A binding site that mixes hydrocarbon with charge poses a chemical problem: nonpolar groups gain from being buried, while charged groups pay for leaving water unless they find a partner. The target here, a plasmid stabilization protein from Cyanophyceae, presents such a mixture on a surface built from helices and strands. The binder is a nanobody, numbered sequentially along its chain rather than by an antibody convention. All structures and binding outcomes below are computational estimates, and none has been measured.

Target sequence: MQVEFRKTFKQDLRDIKDRKVLERIRAAIEEVENASSLLSVANVKSIQGHVGYYRIRIGDFRLGLYLDKSVVAFVRVLHRKEMYRYFP

Starting nanobody: QVQLQESGGGLVQPGGSLTLSCAASGYTDSINTMGWFRQAPGKENEGVAAIIIIFNRTTYADSVKGRFTISRDNAKDTVYLRMNSLKPEDTAIYYCASKSSVKSIFGGFDYWGQGTQVTVSS

The predicted pose of the binder on its target:
């Protein structure tokens, strides 16, 4: 699938210093790039009440996604405690 | 559309140093990985160094590890290749390239510069 990165995602990513977490995030993005549908990606769930919004679980972190047609926007990457507050 | 412009090539003695620059223009928000490639006469194009910008992660060909350094100016859409301890085998046309992918491999680059000649000779 085609991917793009929102400014908010790039900003969130700079705050993550754990190299193992960063590599897992990179690998998850690569998995989305290689996938033919978002539902085939590991640890993906839709966000209830928000059509087109999804999240990927990576340990204590969550990737916030928006799917428009066949383009996946990476919107946020937040700790699970913060994700509910700030995404969508 | 992305345009890439290399500069800094030239003639240098074995053991010398040279720094290449690549300036990106156009729709640079789509650039997530930049890299350097080279092609020597009679040889195939090979990856030299790449940086995945949003992860600040670098990758090098084994033949240049410890001698070459890729870096980026955060204030500009410019990447550099600092080449130290140059050998005759490093003689090639060096190309800058960019892609939107965050894959760490040297494949799938979308945009290419025109190239800059580096010649290492005694």
């Amino acid at each position: 699938m085609q991917v793009e990165f929102r400014k908010t995602f790039k900003q969130d990513l700079r705050d993550i210093k754990d190299r193992k977490v960063l590599e897992r995030i990179r690998a998850a993005i690569e998995e989305v790039e290689n996938a033919s549908s978002l539902l085939s990606v590991a640890n993906v769930k839709s966000i209830q009440g928000h059509v087109g919004y999804y999240r990927i679980r990576i340990g204590d972190f969550r990737l916030g996604l928006y799917l428009d047609k066949s383009v996946v926007a990476f919107v946020r990457v937040l700790h699970r405690k913060e994700m509910y507050r700030y995404f969508p | 559309q992305v345009q890439l412009q290399e500069s800094g090539g030239g003639l240098v003695q074995p053991g010398g140093s040279l720094t290449l620059s690549c300036a990106a223009s156009g729709y640079t928000d789509s650039i997530n990985t930049m890299g350097w490639f080279r092609q020597a006469p009679g040889k195939e194009n090979e990856g030299v160094a790449a940086i995945i910008i949003i992860f600040n992660r670098t990758t090098y060909a084994d033949s240049v590890k410890g001698r070459f350094t890729i870096s980026r100016d955060n204030a500009k859409d410019t990447v550099y290749l600092r080449m130290n301890s140059l050998k005759p085998e490093d003689t090639a046309i060096y190309y800058c390239a960019s892609k939107s992918s965050v894959k760490s491999i040297f494949g799938g680059f979308d945009y290419w510069g025109q190239g800059t000649q580096v010649t290492v000779s005694s």

In the starting model, the binder's Asn32 (CDR1) lies against target Phe5. In CDR2, Ile54 meets target Phe5, Lys10 and Leu13, while Phe55 rests among Leu13, Leu22, Ile25, Arg26 and Ile29. Binder residues 101 to 103, in CDR3, reach a helix bearing Glu30, Glu33 and Asn34. Every mutation is in the binder.

## Candidate 1: all three loops

Asp29Leu, Phe55Tyr, Ser101Gly and Lys103Arg together come out behind the starting design in the prediction. Tyr55 keeps target Arg26 and Ile29 but leaves Leu13, Leu22 and Ile25, suggesting that a hydroxyl suits this nonpolar patch poorly. Gly101 gives up a hydrogen bond to target Glu33, although Arg103 makes one through its backbone. No single mutation can be blamed.

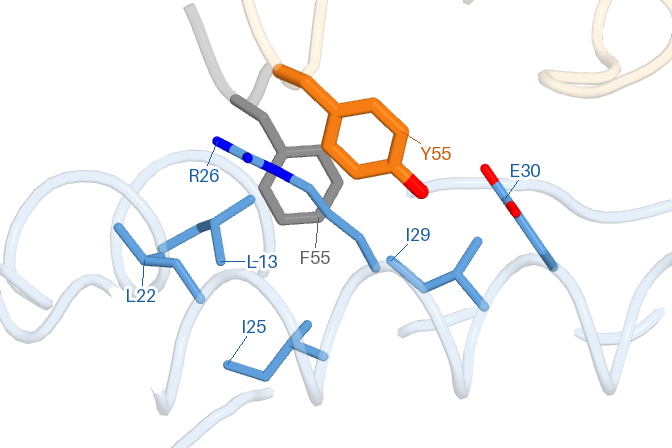
Phe55Tyr beside target Leu13, Leu22, Ile25, Arg26 and Ile29, with the old side chain gray, the new one orange and target residues blue. Dashes in these pictures mark polar contacts in a single prediction; the discussion ignores those that don't recur across predictions.

## Candidate 2: positions 102 and 103

Val102Ile with Lys103Ala is expected to enhance affinity, and both are carried forward. Ile102 retains target Ile29 and a backbone hydrogen bond to Glu33, while losing Phe5 and a bond to Arg26. Ala103 still touches target Glu30 and trades lysine's hydrogen bond to Asn34 for a backbone bond to Glu33. A long, charged side chain seems unnecessary here.

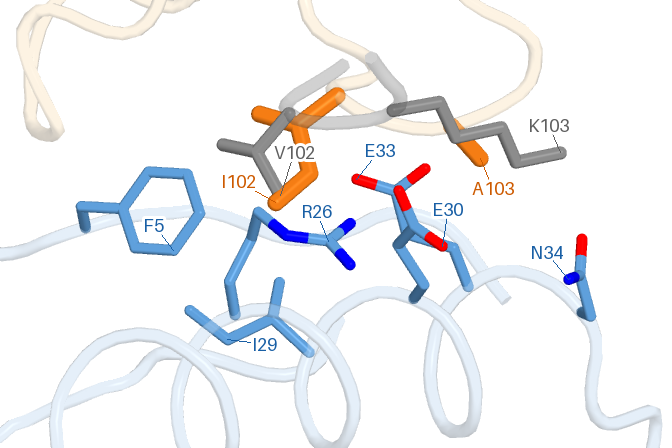
Val102Ile and Lys103Ala near target Ile29, Glu30, Glu33 and Asn34.

## Candidate 3: glutamates in CDR1 and CDR2

Asp29Glu and Ile54Glu fall far behind the best design so far in the prediction. No reliable binding arrangement emerges, so explanations rest on the old contacts. Glu54 would bring a carboxylate against target Phe5 and Leu13, a cost that nearby Lys10 may not repay.

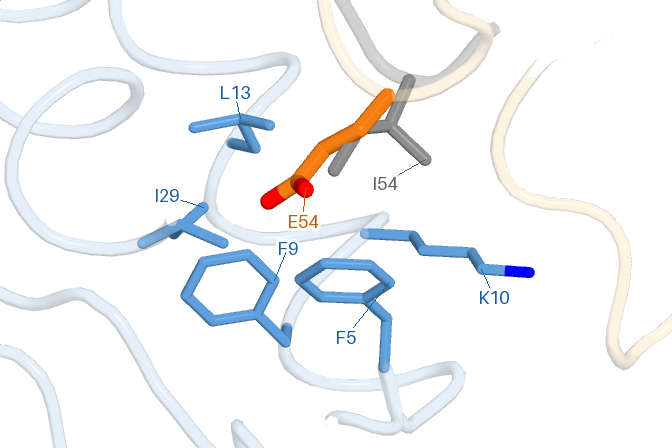
Ile54Glu, laid onto the earlier pose, with target Phe5, Lys10 and Leu13.

## Candidate 4: valine and leucine

Ile54Val plus Ser101Leu is expected to reduce affinity sharply, and the binder's placement becomes uncertain. Valine offers target Phe5 and Leu13 less hydrocarbon, while leucine puts bulk where serine bonded to target Glu33. Either could be responsible.

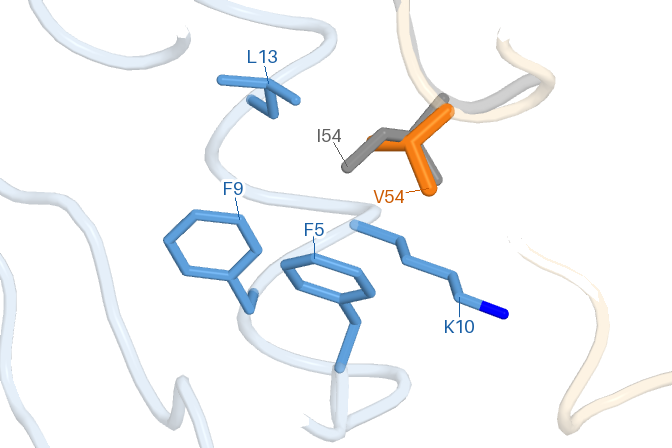
Ile54Val, overlaid on the earlier pose, near target Phe5, Lys10 and Leu13.

## Candidate 5: glutamine and tryptophan

With Asp29Gln and Ile54Trp, predicted affinity drops steeply and no convincing complex forms. Asp29 only grazed target Lys10, so suspicion falls on Trp54, whose indole may not fit the space between target Phe5, Lys10 and Leu13.

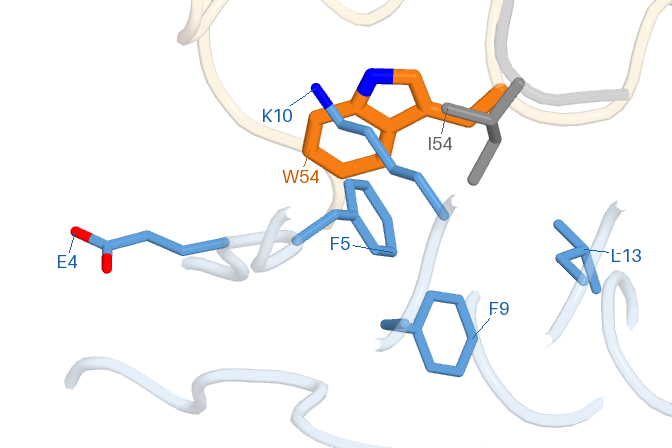
Ile54Trp, placed in the earlier pose, with target Phe5, Phe9, Lys10 and Leu13.

## Candidate 6: histidine and threonine

Phe55His and Ile102Thr come out far behind in the prediction, without a dependable structure. Both original side chains touched target Ile29. Their more polar replacements would plausibly be harder to bury there.

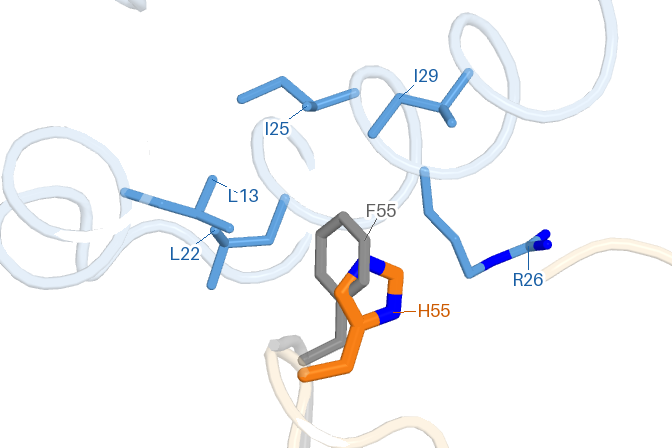
Phe55His, superimposed on the earlier pose, among target Leu13, Leu22, Ile25 and Ile29.

## Candidate 7: the CDR3 serines

Ser100Pro, Ser101Gly and Ser104Gly come out ahead in the prediction and join the best design so far. Pro100 brushes target Val3 and Phe5, Gly101 forfeits serine's hydrogen bond to Glu33, and position 104 still makes no lasting contact.

The new bonds appear in CDR1: binder Asp29 forms a salt bridge with target Lys7 and a backbone hydrogen bond with Lys10, which also bonds to binder Asn32. Proline restricts a backbone and glycine frees it, so a reshaped CDR3 may let the whole nanobody settle differently.

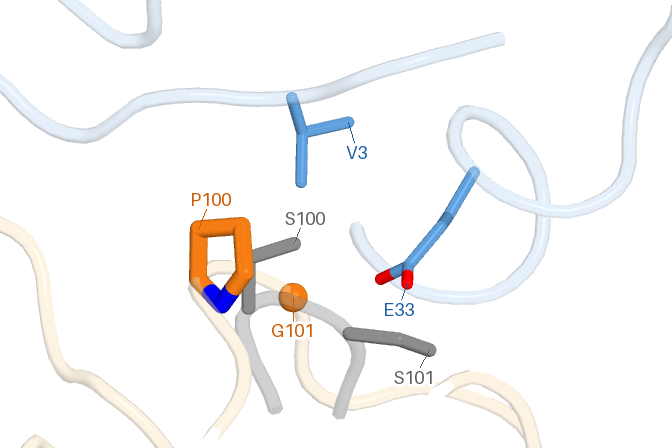
Ser100Pro and Ser101Gly beside target Val3 and Glu33.

## Candidate 8: CDR1 and position 54

Asp29Ser, Asn32Leu and Ile54Leu are expected to reduce affinity. Ser29 loses the bonds to target Lys7 and Lys10, and Leu32 keeps only Phe5. Leu54 preserves isoleucine's contacts and adds target Phe9, but binder residues 55, 102 and 103 each shed some packing. The lost salt bridge is one plausible cause.

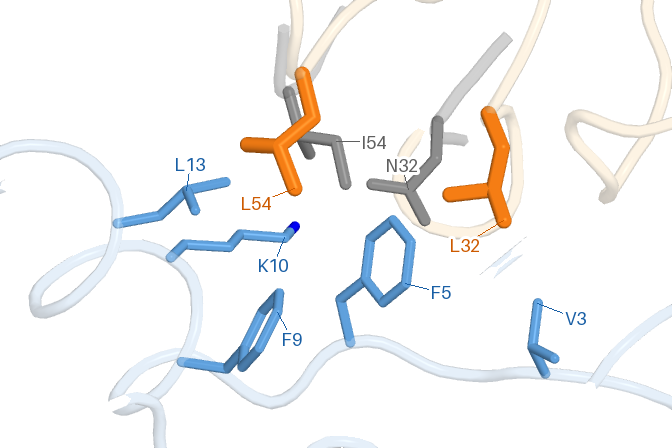
Ile54Leu and Asn32Leu near target Phe5, Phe9, Lys10 and Leu13.

## Candidate 9: exchanging rings and charges

Asn32Tyr, Phe55Asp and Arg57Phe leave the design far behind in the prediction. The binder shifts: Asp55 forms a salt bridge with target Arg26, on which Phe57 also rests, but abandons Leu13, Ile25 and Ile29. Binder Tyr32 and Ile54 both lose target Phe5. The new ion pair apparently cannot replace the lost nonpolar contact.

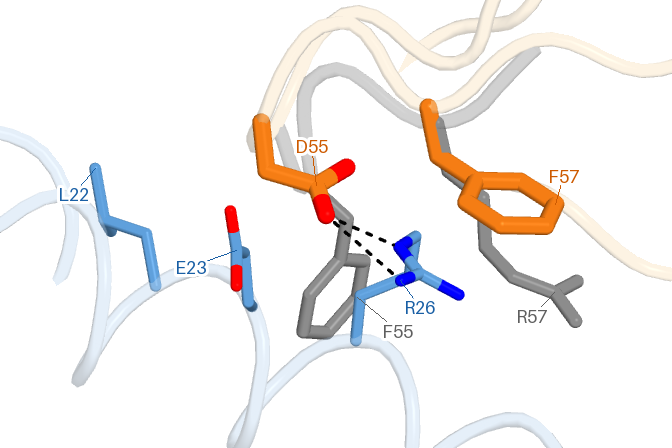
Phe55Asp and Arg57Phe near target Leu22, Glu23 and Arg26, with the old binder laid onto the new pose.

## Candidate 10: across the loops

Asn32Ala, Arg57Ile, Ile105Pro and Phe109Tyr are expected to enhance affinity, and all are retained. Ala32 stays against target Phe5 without asparagine's hydrogen bond to Lys10. Ile57 only skims target Arg26, but removes a positive charge from beside it, which may relieve repulsion. Positions 105 and 109 have no persistent target contact, so contacts cannot explain any part they play.

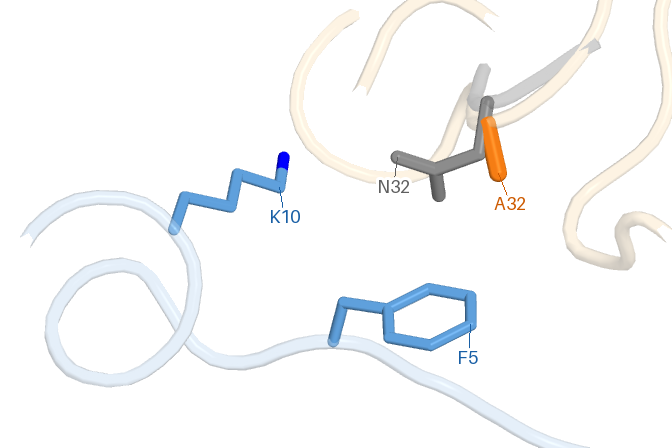
Asn32Ala with target Phe5 and Lys10.

## Candidate 11: a stretch of CDR3

Pro100Asp, Gly101Tyr, Ile102Leu and Ala103Trp bring a large predicted loss of affinity and no trustworthy complex. Large rings replace small residues beside target Glu33, possibly crowding the backbone hydrogen bonds made by binder residues 102 and 103.

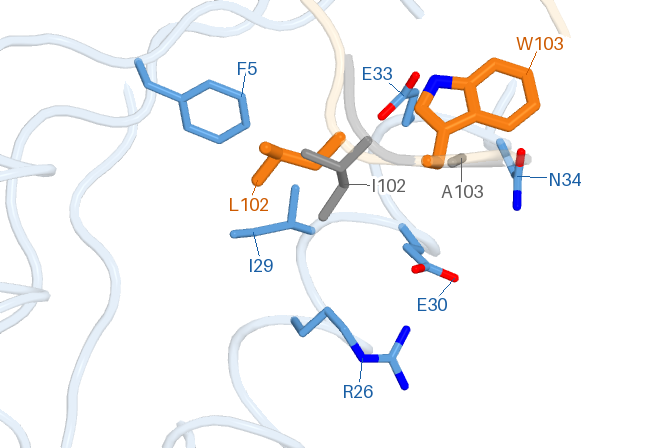
Ile102Leu and Ala103Trp, laid onto the earlier pose, near target Ile29, Glu30 and Glu33.

## Candidate 12: positions 31 and 55

Ile31Val and Phe55Tyr come out behind in the prediction. Position 31 has no regular target contact in either form, which points toward Tyr55. It gains hydrogen bonds to the backbone of target Leu22 and Arg26 but loses Ile25 and Ile29. As in candidate 1, tyrosine covers less of the nonpolar patch, and the added bonds seem not to compensate.

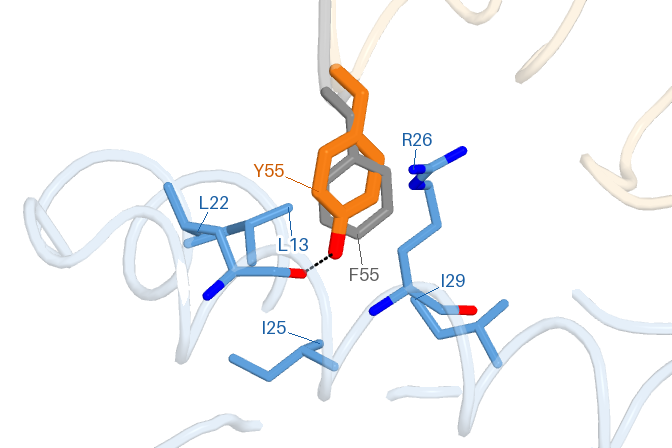
Phe55Tyr among target Leu13, Leu22, Ile25, Arg26 and Ile29.

## Candidate 13: redistributing bulk

Phe55Gly, Pro100Phe and Ile102Val are expected to reduce affinity greatly, and the docking is unreliable. Glycine removes the ring that spanned target Leu13 and Ile29, probably a major loss. Phe100 may also disturb CDR3, whereas Val102 was accommodated in the starting design.

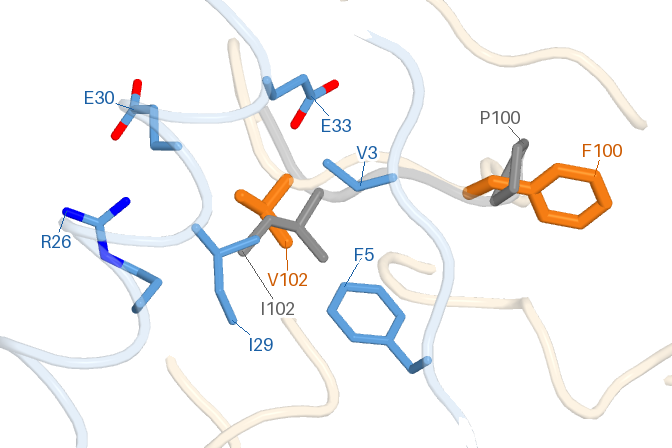
Ile102Val and Pro100Phe near target Val3, Phe5, Ile29 and Glu33.

## Candidate 14: acids and backbone changes

Asp29Glu, Phe55Glu, Gly101Ser and Ala103Pro trail far behind in the prediction, with no well-defined complex. Glu55 would put charge among the target's leucines and isoleucines. Pro103 lacks a backbone NH, so it could not donate the hydrogen bond to target Glu33.

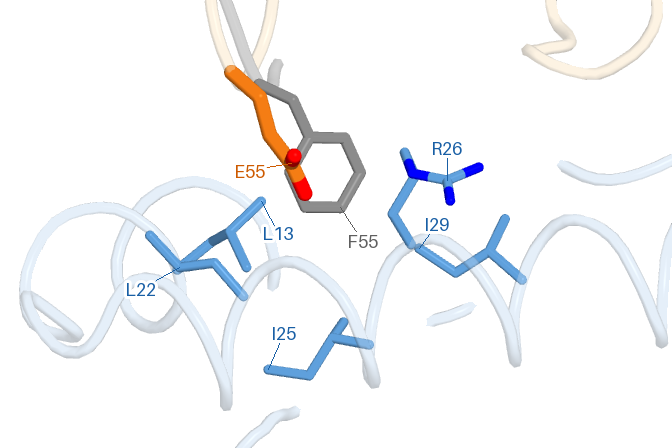
Phe55Glu, overlaid on the earlier pose, with target Leu13, Leu22, Ile25 and Ile29.

## Candidate 15: basic side chains

Ile57His, Gly101Arg, Ile102Lys and Ala103Lys are expected to reduce affinity severely, and no credible arrangement is found. Positive charges might seem to complement target Glu30 and Glu33. However, Ile102 also lay against target Phe5 and Ile29, where lysine would likely be costly to bury.

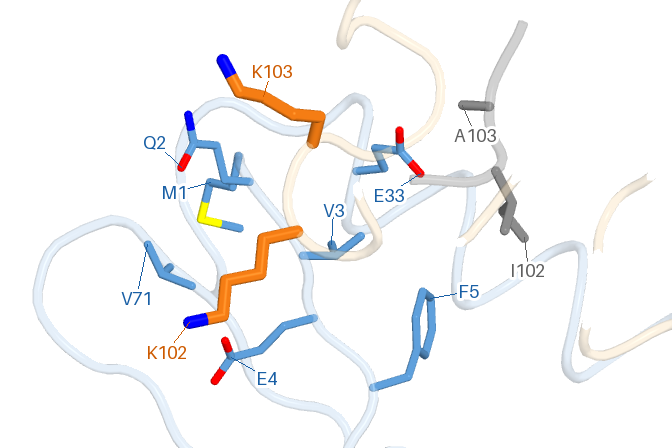
Ile102Lys and Ala103Lys, placed in the earlier pose, with target Val3, Phe5 and Glu33.

## Candidate 16: moving the CDR2 ring

Ile54Phe, Phe55Val and Ala103Arg come out far behind in the prediction. Phe54 keeps isoleucine's partners, and Arg103 adds a hydrogen bond to target Asn34. Val55 makes a backbone bond to target Arg19 but retains only Leu13 of its former neighbours, and binder Ile102 loses target Phe5. A ring at 54 seems not to substitute for one at 55.

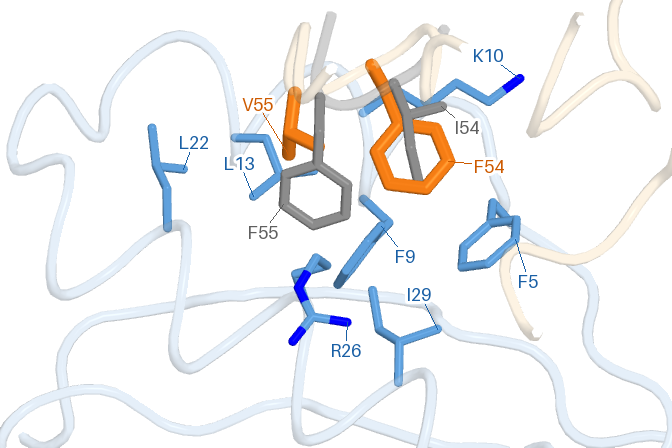
Ile54Phe and Phe55Val near target Phe5, Leu13, Leu22 and Ile29.

## What the site asks for

The best design overall is candidate 10, which includes the mutations of candidates 2 and 7. It comes out far ahead of the start in the prediction, with a confidently modelled interface.

Final nanobody: QVQLQESGGGLVQPGGSLTLSCAASGYTDSIATMGWFRQAPGKENEGVAAIIIIFNITTYADSVKGRFTISRDNAKDTVYLRMNSLKPEDTAIYYCASKPGIAGPFGGYDYWGQGTQVTVSS

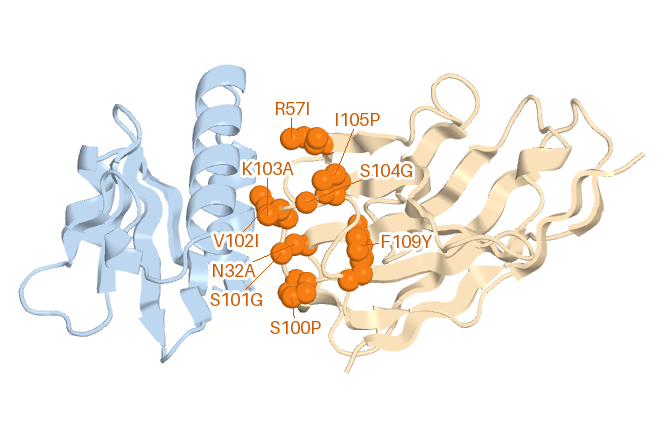
The final complex, with the target pale blue, the binder pale orange and side chains that differ from the start as orange spheres.

The predictions favor a nonpolar core: binder Ile54 against target Phe5 and Leu13, Phe55 across Leu13, Leu22, Ile25 and Ile29, and Ile102 against Phe5 and Ile29. Every candidate that changed 54 or 55 fell behind, though always alongside other mutations.

Around that core, they favor binder Asp29 paired with target Lys7, alanine at 32, and an uncharged residue at 57 beside target Arg26. In CDR3, the preference is for Pro100, Gly101 and Ala103, with the backbone at 102 and 103 free to bond to target Glu33. They disfavor polar or charged groups in the core, bulk at 101, and new hydrogen bonds or salt bridges bought at the expense of nonpolar packing.